Q: The target is superoxide dismutase from a flowering plant (Mesangiospermae).

Target sequence: MKAANGNPKGVALIIGDNNVRGSLQFLQHPNGTTHVTGRITGLSPGFHGFHIHAFGDTTNGCNSTGPHFNPLKKDHGAPSDDERHAGDLGNIVAGPDGVAEISIRDTQIPLTGVHSIIGRAVVVHADPDDLGKGGHELSKSTGNAGARIACETYTDTNYKSIPNGHTRSVSTERSYTENKNKNKTEQSYS

Starting nanobody, numbered sequentially along the chain: QVQLQESGGGLVQAGESLRLSCAASGGTSSIRTMGWFRQAPGKEREFVASIFVGTGIPYAMDFVKGRFTISRDNSKNTLYLQMNSLKPEDTAVYYCAASEQSTISESPSFYDYWGQGTQVTVSS

The two are predicted to dock like this:
């Protein structure tokens, strides 16, 4: 069966220091898995911590996005751990050309319900996430991943992902001029 | 469907080297990460190393520090594990694994596809 109109979607437009740019698409499947796909460019080669932070507030760049999204009040961990923040998506990897191709499936970042990530921020860090196993004082809190070098930003043509009269997914939503690239699929929630 | 076939295992003396290969076939364009696990008798399957297919960037466990090197030949869709300075504790069945995800995980549950394994035995 075609999943149009029934599958929640979200988008994030990543902006950061040193011309870090990217776009991510989030698609929540009926089995409860959210698939995050996309591409981020301008990164230094190597591993970068990749997390959902609690607040979609970029009024002070990435510093206003708060801690990792952690509704169950757990310690930082790897995506495959039971003990992890909901926002703990591990690392992305940038090649020598500074490009990270992203394809991540996760069950703790839904686009609907009380633990929805809509209205929160995606943050890319300067350093690798040690996945809670680095033995550092920060390993169980941030993964010792360092500075927040890029994050989701709000654009004039995007709706925030907070319940405020609910906007439709791109499969049912209208095209807007600044969203002509059509990387956003809006969800229908009332 | 993705299929993985390991080869290159065998019996060696401590201090010697082996190179394991893992040939991938089927719908391999969806594979973003490949890796090696091992399982010693009576133990759980243990992550050894992985490599991101597009970038070739490796990630490996400290216990093989400097001794094992993971690599991949894109033209042959073949993953390698060069194992140097082998020790008796490296004796295990070595498994090739692949994932459609592009992130690091030491957990077997991250990996979507598995080979049948190849035995490595290191005598003292």
């Amino acid at each position: 069966m075609k999943a149009a109109n029934g599958n929640p979607k979200g988008v994030a437009l990543i902006i950061g220091d040193n011309n870090v740019r990217g776009s991510l698409q989030f698609l929540q499947h009926p089995n409860g898995t959210t698939h995050v796909t996309g591409r981020i460019t301008g990164l230094s080669p190597g591993f970068h911590g990749f997390h959902i932070h609690a607040f979609g507030d970029t009024t002070n760049g990435c510093n206003s996005t708060g801690p990792h999204f952690n509704p169950l009040k757990k310690d930082h961990g790897a995506p495959s751990d039971d003990e992890r923040h909901a926002g703990d998506l591990g690392n992305i990897v940038a090649g020598p050309d500074g490009v990270a191709e992203i394809s991540i499936r996760d069950t703790q970042i839904p686009l609907t319900g009380v633990h929805s990530i809509i209205g929160r921020a995606v943050v890319v860090h300067a350093d690798p996430d040690d996945l809670g196993k680095g033995g550092h004082e920060l390993s169980k809190s941030t993964g010792n991943a360092g500075a927040r070098i890029a994050c989701e930003t709000y654009t004039d043509t995007n709706y925030k992902s907070i319940p405020n009269g609910h906007t439709r997914s791109v499969s049912t939503e209208r095209s807007y001029t600044e969203n002509k690239n059509k990387n956003k699929t809006e969800q229908s929630y009332s | 469907q993705v299929q993985l076939q390991e080869s290159g295992g065998g019996l060696v003396q401590a201090g010697e080297s082996l190179r394991l290969s893992c040939a991938a076939s089927g719908g391999t364009s969806s594979i973003r990460t490949m890796g090696w696990f091992r399982q010693a008798p009576g133990k759980e399957r243990e992550f050894v190393a992985s490599i991101f297919v597009g970038t070739g960037i490796p990630y490996a466990m400290d216990f093989v520090k400097g001794r094992f090197t993971i690599s991949r030949d894109n033209s042959k869709n073949t993953l390698y594990l060069q194992m140097n300075s082998l020790k008796p504790e490296d004796t295990a069945v070595y498994y090739c694994a692949a994932s459609e995800q592009s992130t690091i995980s030491e957990s077997p549950s991250f990996y979507d596809y598995w080979g049948q394994g190849t035995q490595v035995t290191v005598s003292s």

A: All structures and binding outcomes here are model predictions, not experimental findings.

Q: The first step changes binder arginine 32 to isoleucine, serine 102 to glutamate and aspartate 112 to glutamate. Arg32, in CDR1, grazes target Ser103. In CDR3, Ser102 hydrogen-bonds to the backbone of target Glu101 and Ser103, and Asp112 forms a salt bridge with target Arg105. What is expected relative to the start?

A: Binding is likely greatly impaired, so the start stays. No reliable pose emerges. Glutamate at 102 may crowd the target strand, but the three effects cannot be separated.

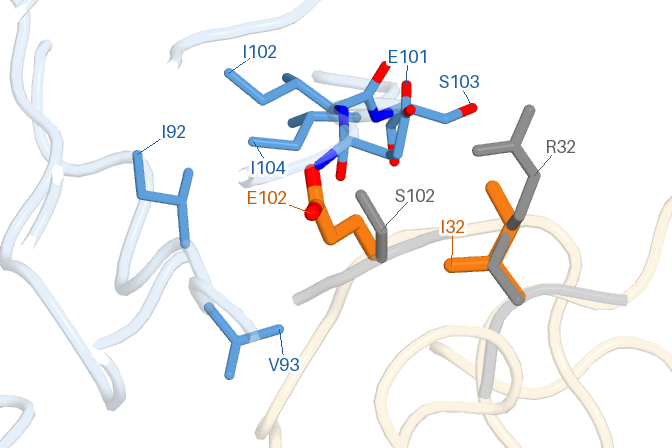
Serine 102 to glutamate and arginine 32 to isoleucine, overlaid on the earlier pose near target Glu101 and Ser103, with old side chains gray, new ones orange and target residues blue. Dashes in these pictures mark polar contacts in a single prediction; the discussion ignores those that don't recur across predictions.

Q: In CDR2, binder Ile57 rests against target Phe47 and Val93. Verdict on isoleucine 57 to valine?

A: Neutral in the prediction, and not kept. Valine reaches both residues, so isoleucine's extra carbon seems dispensable.

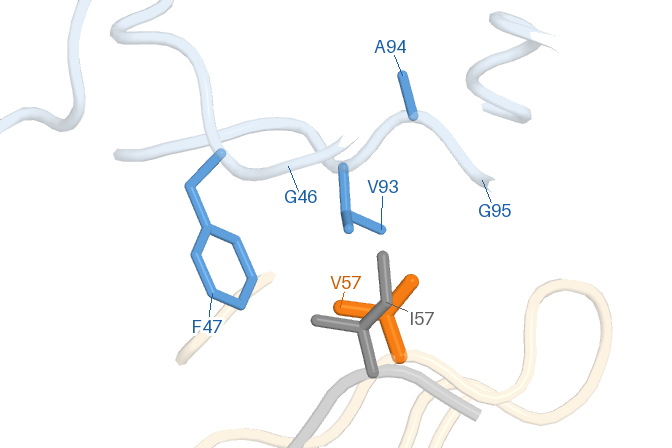
Isoleucine 57 to valine, beside target Phe47 and Val93.

Q: Binder Tyr59 in CDR2 and Ile104 in CDR3 lean on target Phe47, while binder Ser105 brushes target Ser80. Do tyrosine 59 to glutamine, isoleucine 104 to glycine and serine 105 to leucine make the binder less effective?

A: No, it is predicted to be more effective, and all three carry forward. Gln59 still meets target Phe47, while Gly104 and Leu105 make no lasting contact. Glycine may let the loop settle more easily, though no single replacement can take the credit.

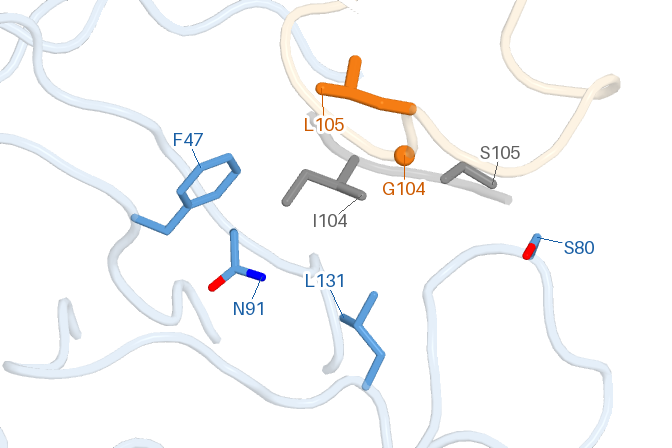
Isoleucine 104 to glycine and serine 105 to leucine, near target Phe47 and Ser80.

Q: Binder Arg32 and Ser107 skim target Ser103 and Ser80 respectively, and binder Asp112 pairs with target Arg105. With arginine 32 to asparagine, serine 107 to histidine and aspartate 112 to tyrosine, would the complex be more or less stable?

A: Much less stable, by prediction, so the set is dropped. The binder cannot be placed with confidence. Tyrosine lacks the charge for the salt bridge, which is one possible cause.

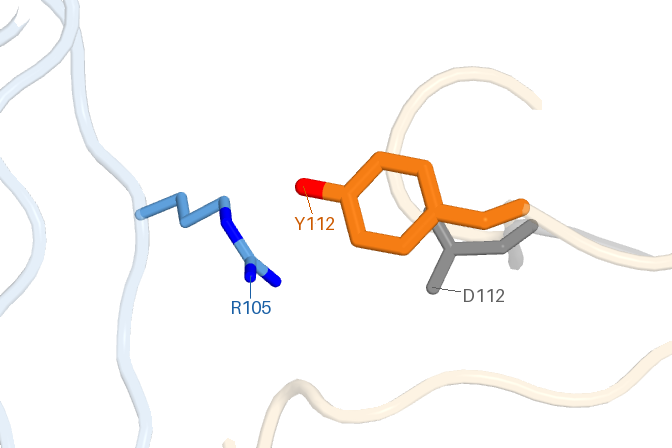
Aspartate 112 to tyrosine, beside target Arg105.

Q: Next come glutamine 59 to tyrosine, glutamine 101 to asparagine and phenylalanine 110 to tyrosine. Gln59 touches target Phe47, Gln101 lies against target Arg105 and hydrogen-bonds to its backbone, and Phe110 contacts target Pro79 and Ser80. Would this variant be preferred?

A: No, the best design so far is predicted to bind far better. There is no dependable pose to inspect, though the shorter side chain at 101 might reach the target less well.

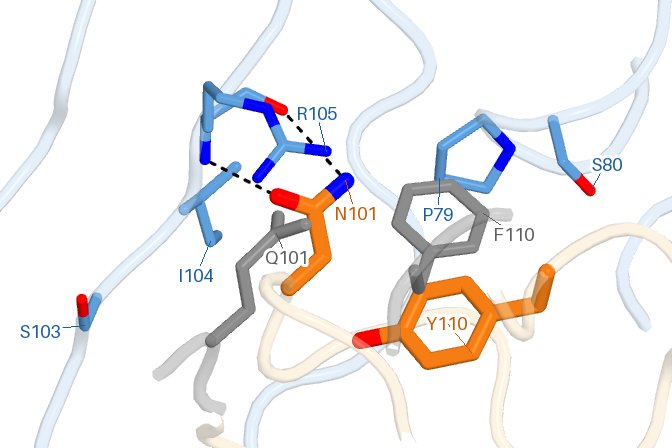
Glutamine 101 to asparagine and phenylalanine 110 to tyrosine, near target Pro79, Ser80 and Arg105.

Q: Binder Ser102 bonds to the backbone of target Glu101 and Ser103. Binder Thr103 bonds to the backbone of target Leu89 and Asn91 and touches target Ile104, while binder Ser107 grazes target Ser80. Do serine 102 to glycine, threonine 103 to serine and serine 107 to asparagine hurt or help?

A: They hurt predicted binding badly and are discarded. The pose is uncertain. Trimming two neighboring side chains may loosen the stretch that grips the target's strands.

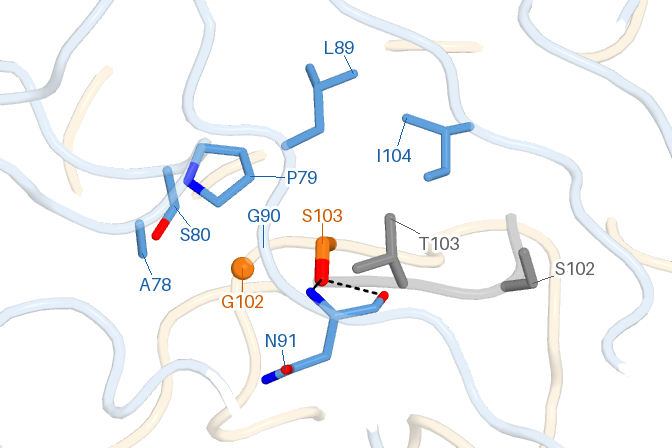
Threonine 103 to serine and serine 102 to glycine, near target Leu89, Asn91 and Ile104.

Q: What is expected from glutamine 101 to asparagine alone, given Gln101's packing and hydrogen bond with target Arg105?

A: Binding is likely greatly impaired relative to the best design so far, so glutamine stays. Asn101 keeps the hydrogen bond but loses the packing, suggesting that glutamine's extra methylene matters in this setting.

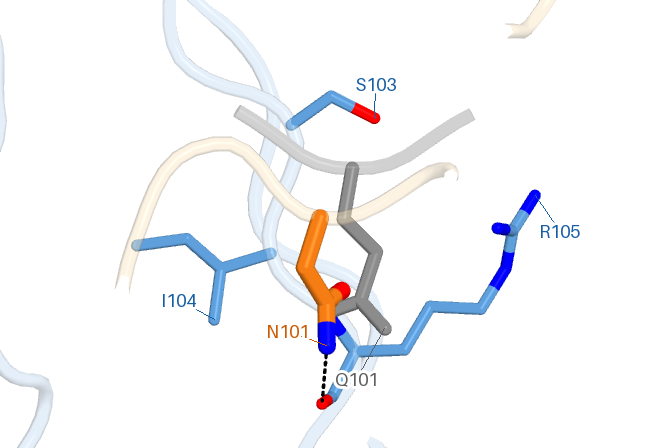
Glutamine 101 to asparagine, beside target Ser103, Ile104 and Arg105.

Q: Binder Thr55 touches target Gly95, binder Gln59 meets target Phe47, and binder Thr103 engages target Leu89, Asn91 and Ile104. Verdict on threonine 55 to asparagine, glutamine 59 to arginine and threonine 103 to lysine?

A: Strongly detrimental in the prediction, and none is kept. No trustworthy pose results. Two long, positively charged side chains may fit poorly beside the target's hydrophobic Phe47 and Ile104.

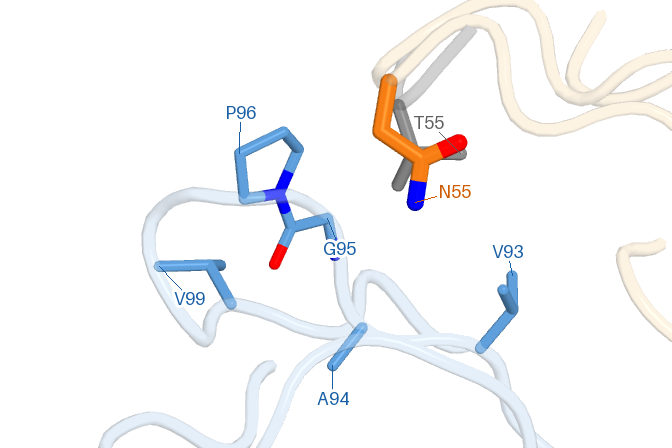
Threonine 55 to asparagine, overlaid on the earlier pose near target Val93 and Gly95.

Q: Binder Gly104 has no persistent target contact. Does glycine 104 to leucine make the binder less effective?

A: Yes, it is predicted to be less effective, so glycine remains. Leucine finds no steady partner either, so contacts do not explain the loss. The loop may need glycine's flexibility.

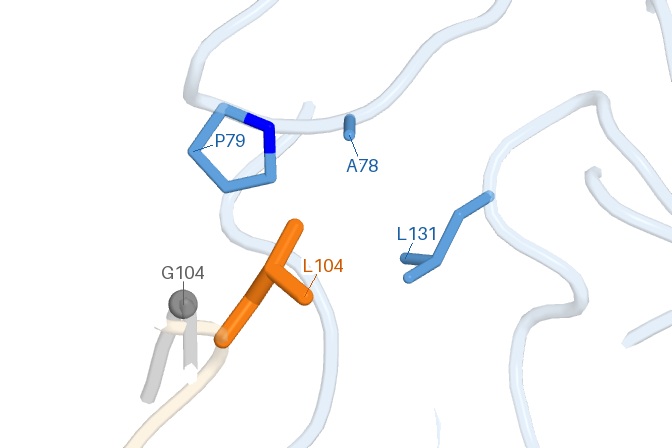
Glycine 104 to leucine, near target Ala78, Pro79 and Leu131.

Q: Binder Thr55 sits on target Gly95, binder Ile57 on target Phe47 and Val93, and binder Leu105 has no steady partner. With threonine 55 to asparagine, isoleucine 57 to valine and leucine 105 to aspartate, would the complex be more or less stable?

A: More stable, as modelled, and this becomes the best design so far. Asn55 keeps target Gly95 and adds a hydrogen bond to the backbone of target Val93. Val57 touches only Val93. Asp105 hydrogen-bonds to both the backbone and side chain of target Ser80. Elsewhere, binder Gln101 gains packing against target Ile104, and binder Thr103 gains a backbone-to-backbone bond with target Asn91. The added hydrogen bonds plausibly anchor both loops, but the credit belongs to the set.

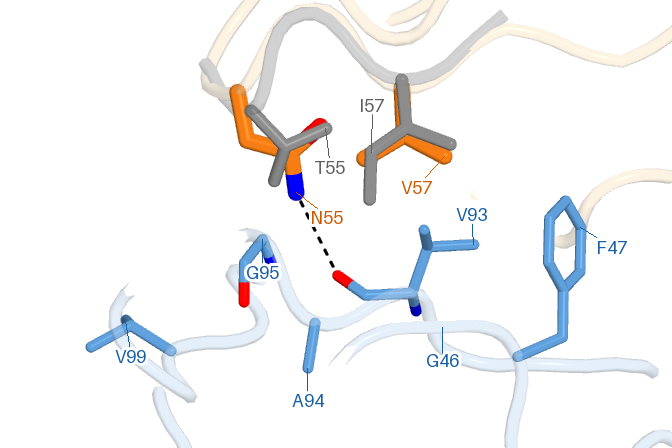
Threonine 55 to asparagine and isoleucine 57 to valine, near target Phe47, Val93 and Gly95.

Q: Binder Glu106 pairs with target Lys133 in the starting design but now has no regular contact. Would the glutamate 106 to threonine variant be preferred?

A: Yes, it is predicted to bind better and carries forward. Thr106 has no steady partner, and binder Gln101 loses its packing against target Ile104, so the contacts leave this gain unexplained.

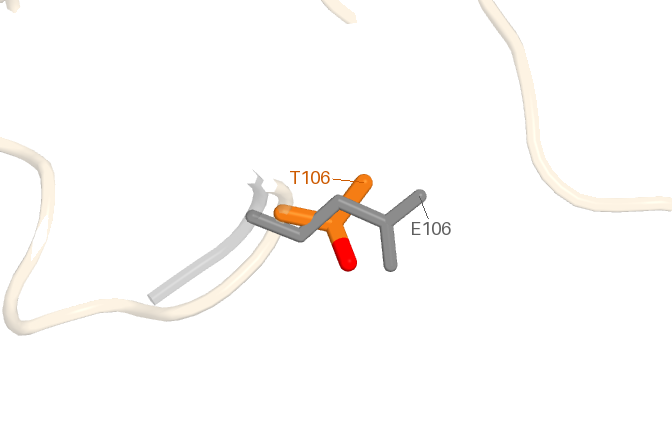
Glutamate 106 to threonine, with no target residue close enough to draw.

Q: Binder Gln101 still lies against target Arg105 and bonds to its backbone. Does glutamine 101 to asparagine hurt or help now?

A: Neither, in the prediction, and glutamine stays. Asn101 keeps both interactions and also touches target Ile104, while binder Glu100 loses its backbone bond to target Ser103. The preserved packing may be why a replacement so costly earlier is tolerated here.

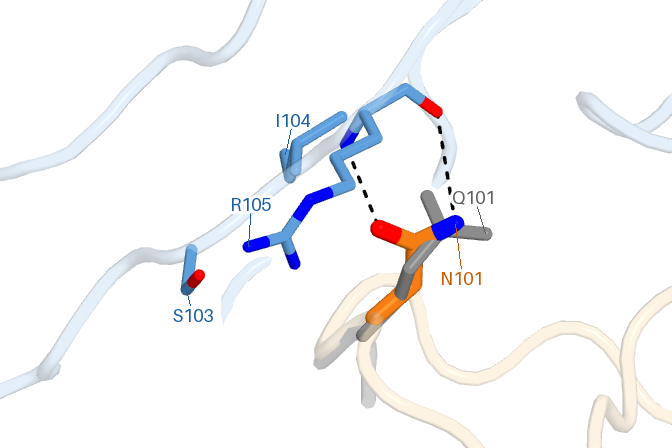
Glutamine 101 to asparagine, near target Ile104 and Arg105.

Q: Binder Pro58 grazes target Phe47, binder Gln59 rests on it, and binder Gln101 holds target Arg105. What is expected from proline 58 to threonine, glutamine 59 to tyrosine and glutamine 101 to asparagine?

A: Binding is likely impaired, so the set is dropped. Thr58 has no stable contact, Tyr59 meets target Phe47, and the contacts of Asn101 and Glu100 change as in the previous step. Since Asn101 alone is neutral here, the cost probably involves losing proline's rigidity, adding tyrosine's bulk, or both.

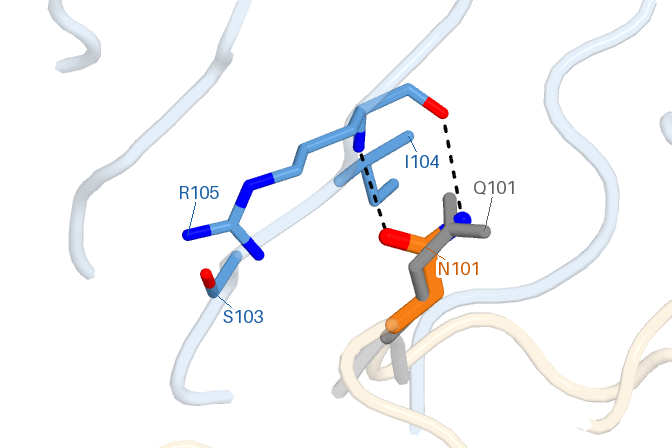
Glutamine 101 to asparagine, with target Ser103, Ile104 and Arg105.

Q: Binder Thr103 nestles against target Pro79 and Ile104 and shares a backbone bond with target Asn91. Verdict on threonine 103 to glycine?

A: Detrimental to predicted binding, so threonine stays. Gly103 only brushes Asn91. The side chain probably both fills space and positions the backbone for bonding.

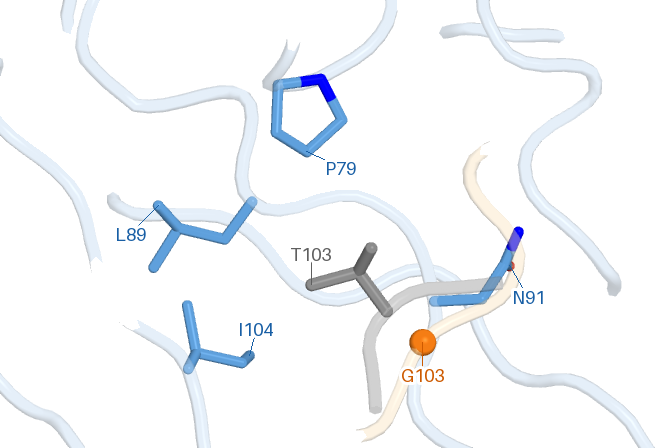
Threonine 103 to glycine, near target Pro79, Asn91 and Ile104.

Q: Binder Gly104 now lightly touches target Phe47, Asn91 and Leu131. Does glycine 104 to leucine make this binder less effective?

A: Yes, far less effective by prediction, and glycine stays. Leu104 packs against target Phe47 and Asn91, and binder Asp105 against target Ser80. However, binder Phe52 and Gln59 lose Phe47, and binder Thr103 loses its backbone bond with Asn91. Leucine seems to displace more useful contacts than it makes.

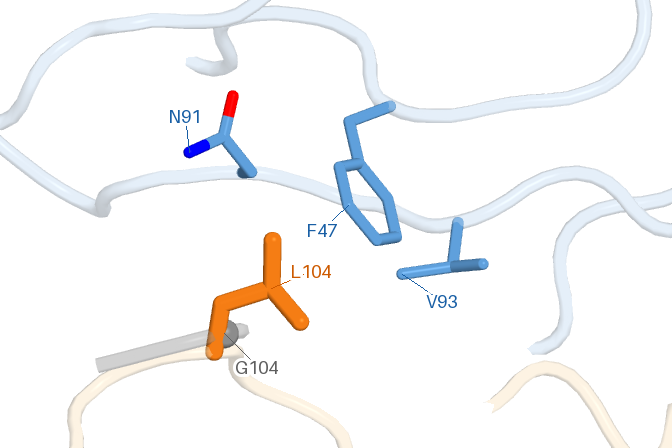
Glycine 104 to leucine, beside target Phe47, Asn91 and Val93.

Q: Which design is best overall?

A: The one carrying Asn55, Val57, Gln59, Gly104, Asp105 and Thr106. It is predicted to bind far better than the start, with a confidently modelled interface.

Its sequence is: QVQLQESGGGLVQAGESLRLSCAASGGTSSIRTMGWFRQAPGKEREFVASIFVGNGVPQAMDFVKGRFTISRDNSKNTLYLQMNSLKPEDTAVYYCAASEQSTGDTSPSFYDYWGQGTQVTVSS

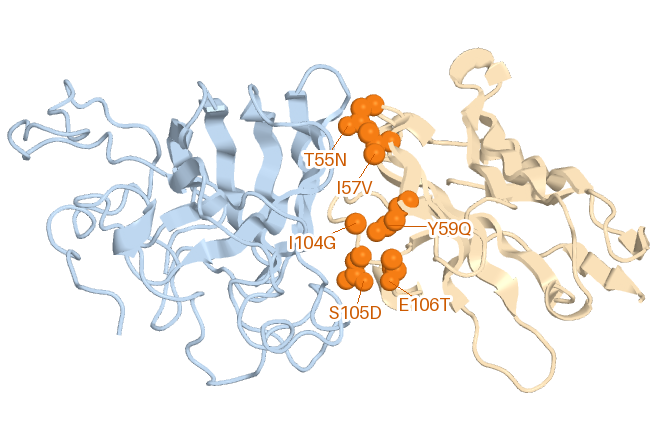
The whole final complex, with the target pale blue, the binder pale orange and side chains that differ from the start as orange spheres.

Q: What does this target want from a binder?

A: The predictions favor a CDR3 that hydrogen-bonds to the target's strands. Acidic Glu100 and an amide at 101, most dependably glutamine, engage target Arg105. Small Ser102 pairs with the backbone of target Ser103, which binder Arg32 also touches. Branched Thr103 packs against target Pro79 and Ile104 while bonding to target Asn91, and Asp105 accepts hydrogen bonds from target Ser80. In CDR2, hydrophobic Phe52 and Val57 join Gln59 to cover target Phe47 and Val93, and the amide at 55 reaches the target backbone.

The predictions disfavor leucine in place of binder Gly104 and removal of the side chain at 103. Replacements at 32, 102 and 112 also call for caution, though they appear only in combinations.